The binder covered a patch of loops and short strand segments on a ricin B lectin domain-containing protein from Mycobacteriaceae. Small and branched hydrophobic side chains ran through this surface, with polar and aromatic residues around them. The structures were all modeled, so every effect on binding described here is a prediction and none was measured.

Target sequence: MARNVVSGTPCTPSPSFVFGMDAQNATLICAASGVWMPTGPLVGEAQVALPCSTPGTTAQQRWAGNEWQTKVPGVPLQCTGPAGISTWTHFAPA

Starting binder, 92 residues: SNAVEGEERALLKFLRKEDPFLAIVVSATMKHLRKMKRKGKSKAEMREFVRRVMTELAKESRLLFPPDSPEAKRQKELRAEMRRVFLKFIDN

Predicted complex (target, then binder):
Amino acid sequence: MARNVVSGTPCTPSPSFVFGMDAQNATLICAASGVWMPTGPLVGEAQVALPCSTPGTTAQQRWAGNEWQTKVPGVPLQCTGPAGISTWTHFAPA
Amino acid sequence: SNAVEGEERALLKFLRKEDPFLAIVVSATMKHLRKMKRKGKSKAEMREFVRRVMTELAKESRLLFPPDSPEAKRQKELRAEMRRVFLKFIDN
């Protein structure tokens, strides 16, 4: 996690762990465009496809159950979909 | 109810050995579908939730495995079996 980053400034997206916080602890993501952008609060760890309760919140995927499926460290996720049927999803690629 | 529970148990037993990640998805999805039924949600809403789950699993498989690889084909077969069990629960 990057600290003291500023929305709109350059960043290098990586295949993992691309969340940051500004000086006010607001959550940012290093967008595929190469700039820090606001996103929803980071609520912890989650798994893709699982249900989530609050659309807009974000999480990091870490899972040790299936080694080949879970060896991708820290993939960012967002809770998307209508309330009641929302799921953890991958952020859109560039 | 007992027939769907038996299929869920058999699927979970199989997946816990073959793909523990998918076992977690089955367990969480069934828990959520039961909650939706208790709240009186429509079958259409429950099917849409299943569709979202399947879509995200397909995206995950694509990130991990080349298209047309044996691993991708196995994931597709497992997703099809999971979807069958979920839809059977919704319809019963």
């Amino acid at each position: 996690m990057a600290r003291n980053v500023v929305s709109g400034t350059p960043c290098t997206p990586s295949p993992s762990f691309v969340f940051g916080m500004d000086a006010q602890n607001a959550t940012l993501i290093c967008a595929a465009s190469g700039v820090w952008m606001p996103t929803g609060p980071l609520v912890g760890e989650a798994q893709v496809a699982l249900p989530c309760s609050t659309p807009g919140t974000t999480a990091q995927q870490r899972w040790a159950g299936n080694e080949w499926q879970t060896k991708v460290p820290g993939v960012p996720l967002q809770c998307t979909g209508p309330a009641g049927i929302s799921t953890w999803t991958h952020f859109a690629p560039a | 109810s007992n027939a769907v529970e038996g299929e869920e148990r058999a699927l979970l037993k199989f997946l816990r050995k073959e793909d523990p990640f998918l076992a977690i998805v089955v367990s969480a999805t069934m828990k959520h579908l039961r909650k939706m039924k208790r709240k009186g949600k429509s079958k259409a809403e429950m099917r849409e939730f299943v569709r979202r789950v399947m879509t995200e699993l397909a995206k995950e498989s694509r990130l991990l495995f080349p298209p047309d690889s044996p691993e991708a084909k196995r994931q597709k077969e497992l997703r099809a079996e999971m979807r069958r069990v979920f839809l059977k629960f919704i319809d019963n």

In the starting model, the binder met the target through its second and third helices. Helix 2 lay against target Val48, Leu50, Pro51, Trp63, Gly84 and Ile85, while helix 3 reached across target Val48, Ala49, Pro51, Ile85, Thr87, Thr89 and His90. All substitutions were in the binder, and each mutant was built from and compared with the running best, initially the starting design.

I24F+E60Y+L64K had a strongly negative predicted effect. Binder Ile24 had rested on target Leu50, and Glu60 had contacted target Val48 and hydrogen-bonded to His90, whereas binder Leu64 had no stable partner. The mutant could not be placed reliably on the target. The new rings may have crowded the interface, but no substitution was tested alone.

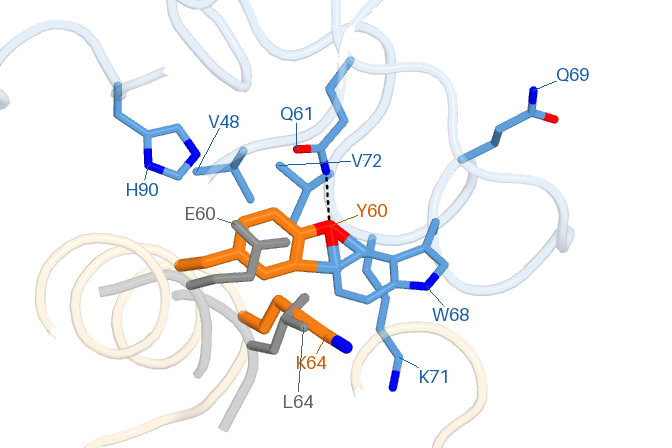
E60Y and L64K near target Val48, Trp68 and His90, with old side chains in gray, new ones in orange and target residues in blue. Throughout, dashed lines are the polar contacts of just the one model drawn; a bond that most other predictions lack is treated as absent in the text.

For E56D, the predicted effect was large and negative. Glu56, on binder helix 3, had lain against target Ala49 and Thr89, and with aspartate no dependable binding arrangement emerged. Aspartate keeps the charge but is one methylene shorter, which suggested that the reach of glutamate mattered.

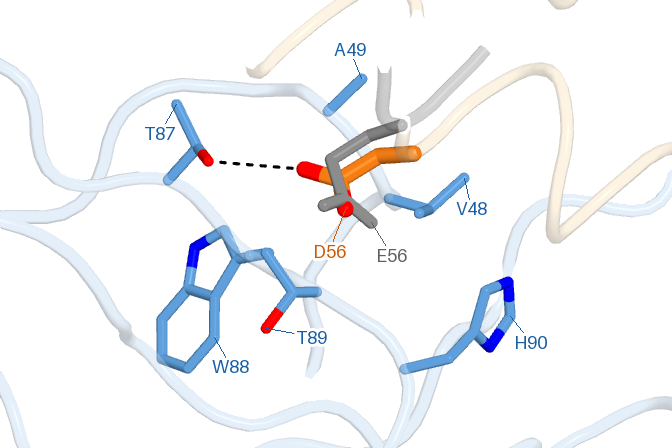
E56D beside target Ala49, Thr87 and Thr89.

V53S+E56D+L57I was also strongly negative in the prediction, and its position on the target was uncertain. On helix 3, Val53 had grazed target Ala49 and Thr87, and Leu57 had sat against target Ala49. E56D had been enough by itself to unsettle the complex, so little could be learned about the serine or isoleucine.

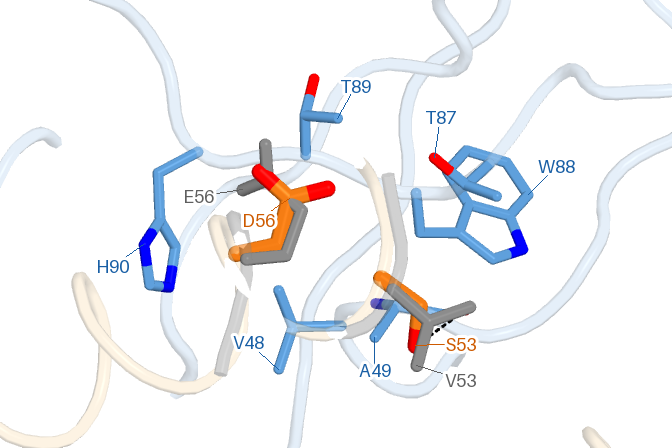
E56D and V53S near target Ala49, Thr87 and Thr89.

F21L produced a large negative predicted effect. The Phe21 ring on helix 2 had nestled against target Val48 and Trp63, whereas leucine only brushed target Gln47, Val48 and Gln69. It probably gave up the aromatic packing without supplying a substitute. New hydrogen bonds from binder Arg52 to the backbone of target Thr80 and Ile85 did not compensate.

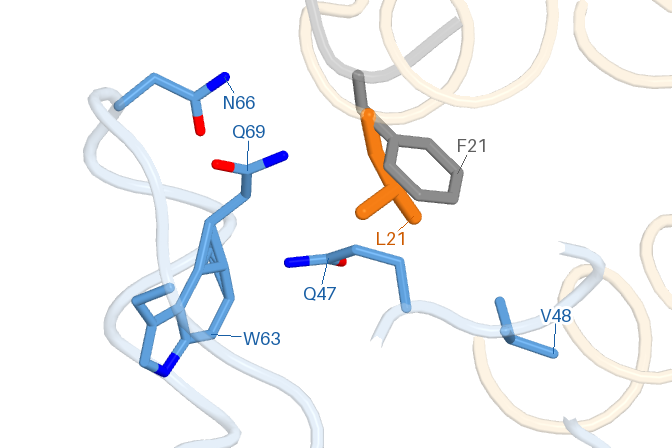
F21L among target Gln47, Val48, Trp63 and Gln69.

The predicted effect of F21E+H32Q+F65H was sharply negative. Binder Glu21 traded the hydrophobic contacts of phenylalanine for a salt bridge with target Lys71. Binder Gln32 preserved the histidine's contact with target Pro51 and its hydrogen bond to the Gly84 backbone, and binder loop position 65 remained without a stable partner. Lost packing at position 21 was the likeliest cause, although this mutant did not isolate it.

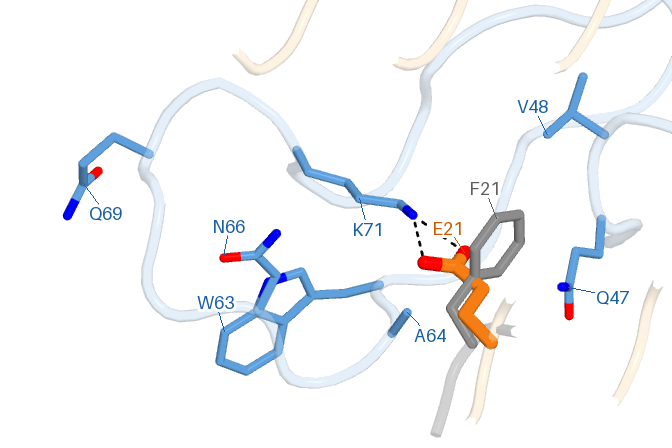
F21E near target Val48, Trp63 and Lys71.

With E48N+L63F+Q75R, the predicted effect was negative by a wide margin. On helix 3, Glu48 had touched target Ile85 and Leu63 had leaned on target His90, while Gln75 on helix 4 had no regular contact. The mutant found no well-defined placement, leaving it unclear whether the shorter asparagine, the bulkier phenylalanine or the added charge was responsible.

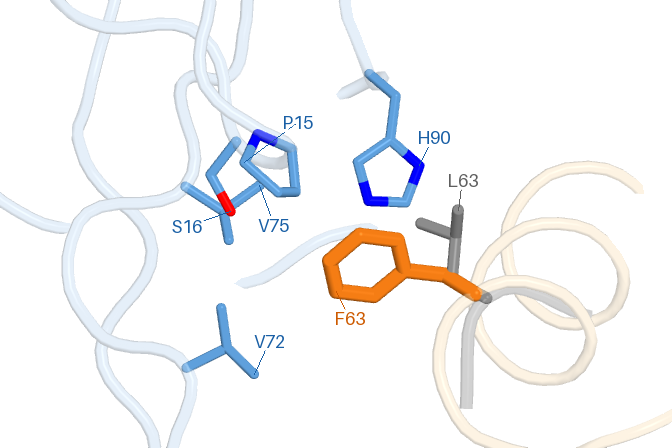
L63F near target Val72, Val75 and His90.

F86Y had a negative predicted effect. Position 86, on binder helix 4, made no lasting contact with the target as either residue, so the interface offered no explanation. The added hydroxyl may have disturbed the binder's own packing.

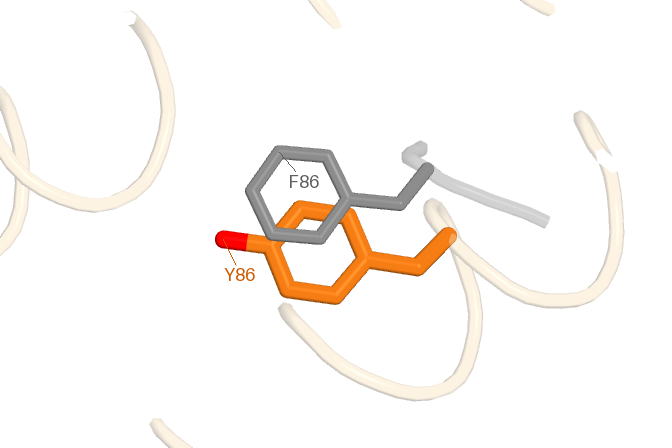
F86Y, with no target residue close enough to be drawn.

A28G gave a strongly negative predicted effect. Ala28 on helix 2 had lightly touched target Leu50 and Pro51, and glycine kept only the slight contact with Leu50. Removing the methyl group may have left a gap and loosened the helix, since glycine favors helices much less than alanine. Binder Arg52 again gained hydrogen bonds to target Thr80 and Ile85 without offsetting the loss.

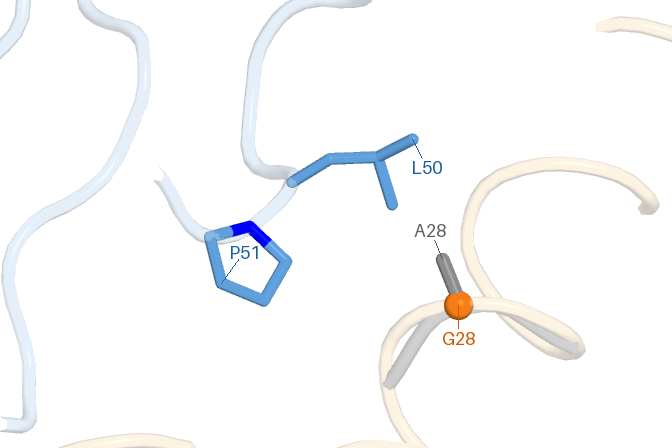
A28G opposite target Leu50 and Pro51.

For A28H+R52K+Q75M, the predicted effect was heavily negative, and no credible complex was obtained. Histidine put a ring where binder Ala28 had faced target Leu50 and Pro51, and lysine replaced the arginine lying on target Ile85. Binder position 75 had no consistent partner. Crowding at position 28 was plausible but could not be separated from the other changes.

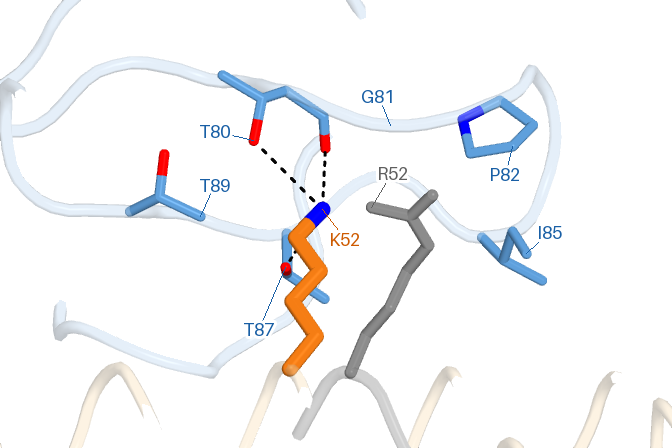
R52K near target Thr80, Ile85 and Thr87.

L22Y had a positive predicted effect and became the running best. Neither leucine nor tyrosine at this helix 2 position held a contact with the target, so any benefit was presumably indirect, perhaps through the seating of the helix. In the new model, binder Phe21 and Val25 only skimmed the target, and binder Ile24 touched target Trp68 as well as Leu50.

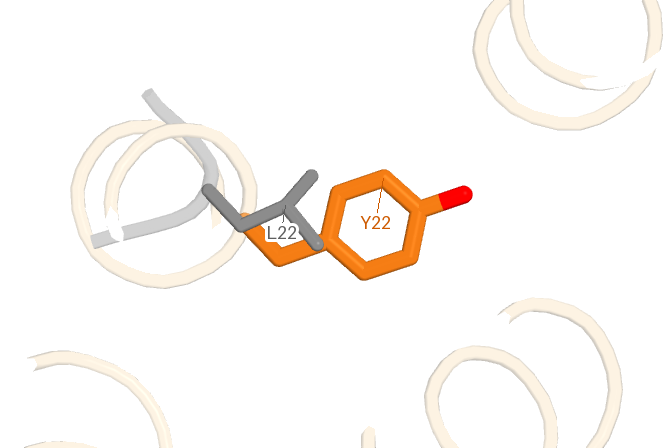
L22Y, with no target residue near enough to be shown.

The predicted effect of F21A+I24N+V25A was positive, and these substitutions were carried forward with L22Y as the running best. Phe21 had made only glancing contacts with target Gln47, Val48 and Trp68, whereas the backbone of Ala21 hydrogen-bonded to target Gln47 and Asn66. Asn24 exchanged the isoleucine's packing on target Leu50 and Trp68 for a hydrogen bond to Gln47, and Ala25 lightly touched target Gln47 and Leu50.

Elsewhere, binder Pro20 settled against target Asn66, binder Ala28 against target Pro51, and binder Glu60 moved its hydrogen bond from target His90 to Gln61. The smaller side chains appeared to let helix 2 approach the target's polar loop residues, though the gain belonged to the set as a whole.

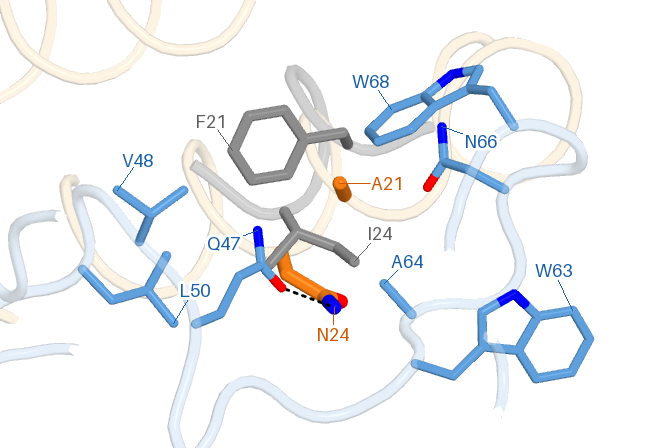
F21A and I24N near target Gln47, Leu50, Asn66 and Trp68.

F65W yielded a negative predicted effect. In the running best, Phe65 in the binder loop after helix 3 rested on target Trp68, and tryptophan lost that contact. Binder Asp19, Pro20 and Ala21 also let go of target Asn66, although Ala21 gained contact with target Trp63 and Glu60 regained its bond to target His90. The larger ring may have fitted poorly and shifted this end of the interface.

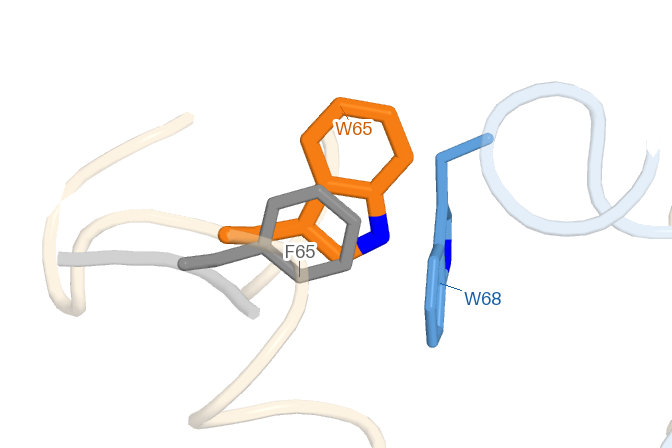
F65W beside target Trp68.

M36V+R52W+V53Y had a large negative predicted effect and left the docking unresolved. Binder Arg52 had been lying along target Ile85 and hydrogen-bonding to the backbone of Thr80 and Ile85, an arrangement that tryptophan was unlikely to reproduce. Binder Met36 had only grazed target Ile85, as Val53 had target Ala49 and Thr87. Lost hydrogen bonds and added bulk could both have contributed.

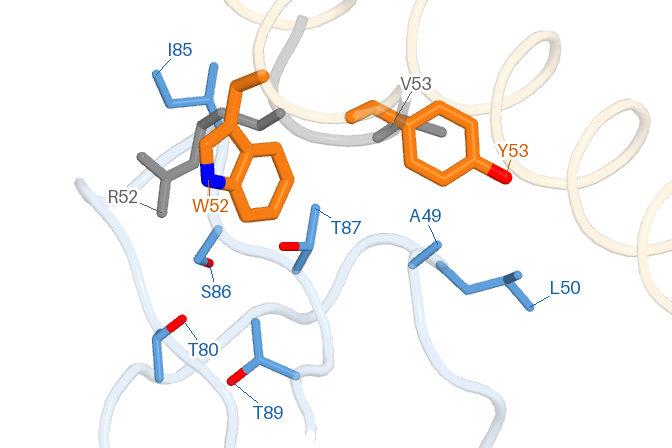
R52W and V53Y laid onto the earlier design's pose, near target Ala49, Thr80, Ile85 and Thr87.

For A21K+L57Q+L64F, the predicted effect was strongly negative, with no trustworthy placement on the target. Lysine introduced a long, charged chain where the Ala21 backbone had bonded to target Gln47 and Asn66. Glutamine replaced the leucine covering target Ala49, and phenylalanine replaced the leucine that now lay against target Trp68. Any of these could have disrupted the fit.

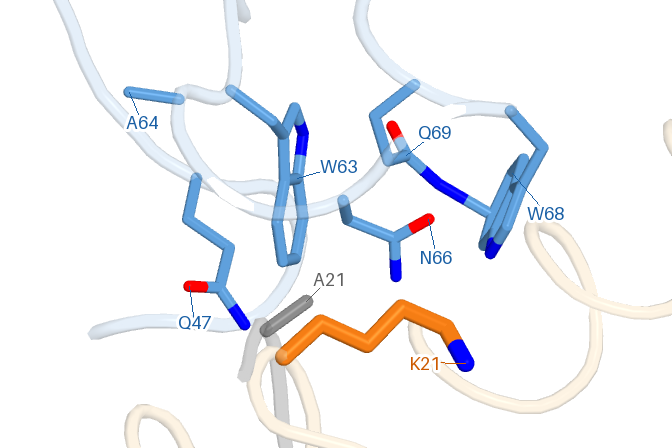
A21K near target Gln47, Trp63 and Asn66.

A21Y was strongly negative in its predicted effect. Tyrosine kept the backbone hydrogen bond to target Gln47, contacted Gln47, Val48, Gln61 and Gln69, and hydrogen-bonded to Gln61. However, the bond to target Asn66 disappeared, binder Pro20 left target Gly65, and binder Ala28 left target Pro51. A ring had been accommodated here in the starting design, but in the remodeled helix it seemed to prevent a close approach.

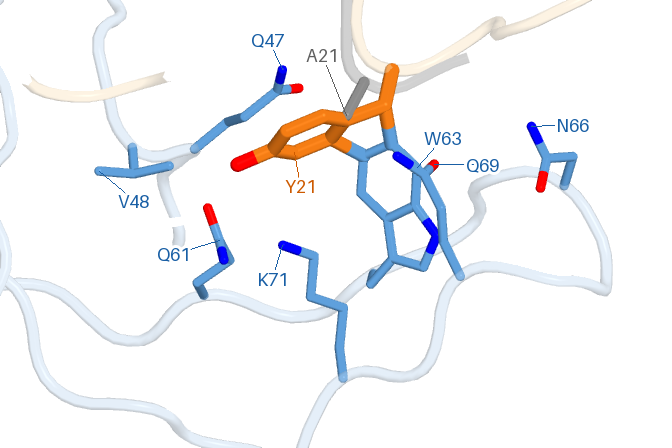
A21Y among target Gln47, Val48, Gln61, Asn66 and Gln69.

F49L+R52W+L57E brought a large negative predicted effect, and the complex could not be modeled with confidence. The substitutions on helix 3 removed the ring covering target Pro51 and Ile85, replaced the arginine bonded to the target backbone, and put a charge against target Ala49. Each was a plausible liability, but their shares were unknown.

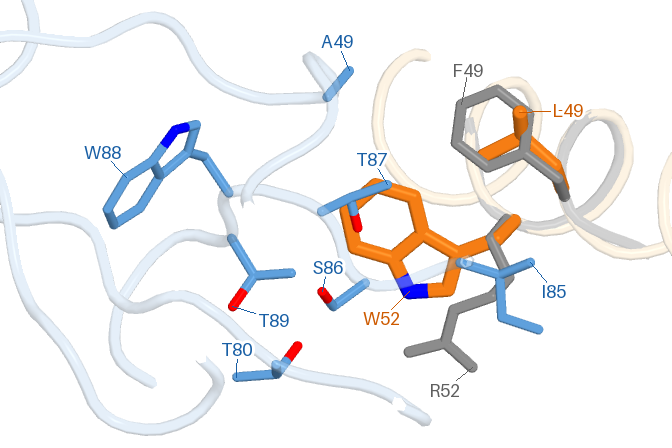
R52W and F49L laid onto the earlier design's pose, near target Thr80, Ile85 and Thr87.

The predicted effect of E56K was large and negative. Binder Glu56 had still been resting on target Ala49 and Thr89, and lysine left no reliable binding arrangement. Together with E56D, this suggested that neither the negative charge nor a long side chain sufficed alone. No salt bridge had been seen here, so the contacts did not fully explain the preference.

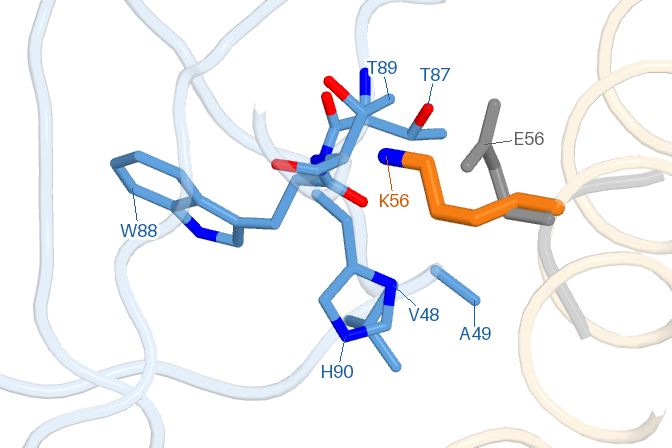
E56K laid onto the earlier design's pose, near target Ala49, Thr89 and His90.

The best design overall carried F21A+L22Y+I24N+V25A. Its predicted binding was much better than that of the starting design, and its interface was modeled with confidence.

Final binder: SNAVEGEERALLKFLRKEDPAYANAVSATMKHLRKMKRKGKSKAEMREFVRRVMTELAKESRLLFPPDSPEAKRQKELRAEMRRVFLKFIDN

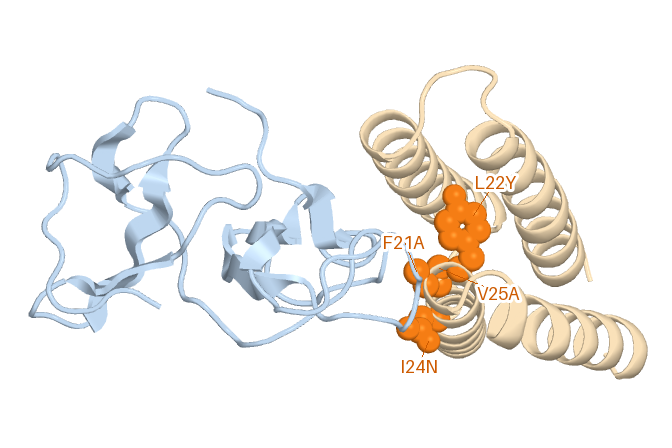
The whole final complex, with the target in pale blue, the binder in pale orange and side chains that differ from the start as orange spheres.

The predictions favored a binder with small or polar residues at the start of helix 2. There, Asp19, Pro20, Ala21 and Asn24 engaged target Gln47, Gly65 and Asn66, with Ala25 nearby and Tyr22 helping without a direct contact. The target's hydrophobic stretch was matched by binder Ala28 against Leu50 and Pro51, Phe49 against Pro51 and Ile85, and Leu57 against Ala49. Binder Leu63 covered target His90, and binder Leu64 and Phe65 covered target Trp68.

Polar side chains with enough reach completed the modeled interface: binder His32 and Arg52 bonded to the target backbone at Gly84, Thr80 and Ile85, Glu60 bonded to target Gln61, and Glu56 lay across target Ala49 and Thr89. Many of these positions were varied only in combination, so their individual requirements remained less certain. The clearest changes to avoid were aspartate or lysine at binder position 56, glycine at 28, tryptophan at 65 and tyrosine at 86. At position 21, the predictions disfavored leucine in the starting helix and tyrosine in the remodeled one, and favored alanine accompanied by Asn24 and Ala25.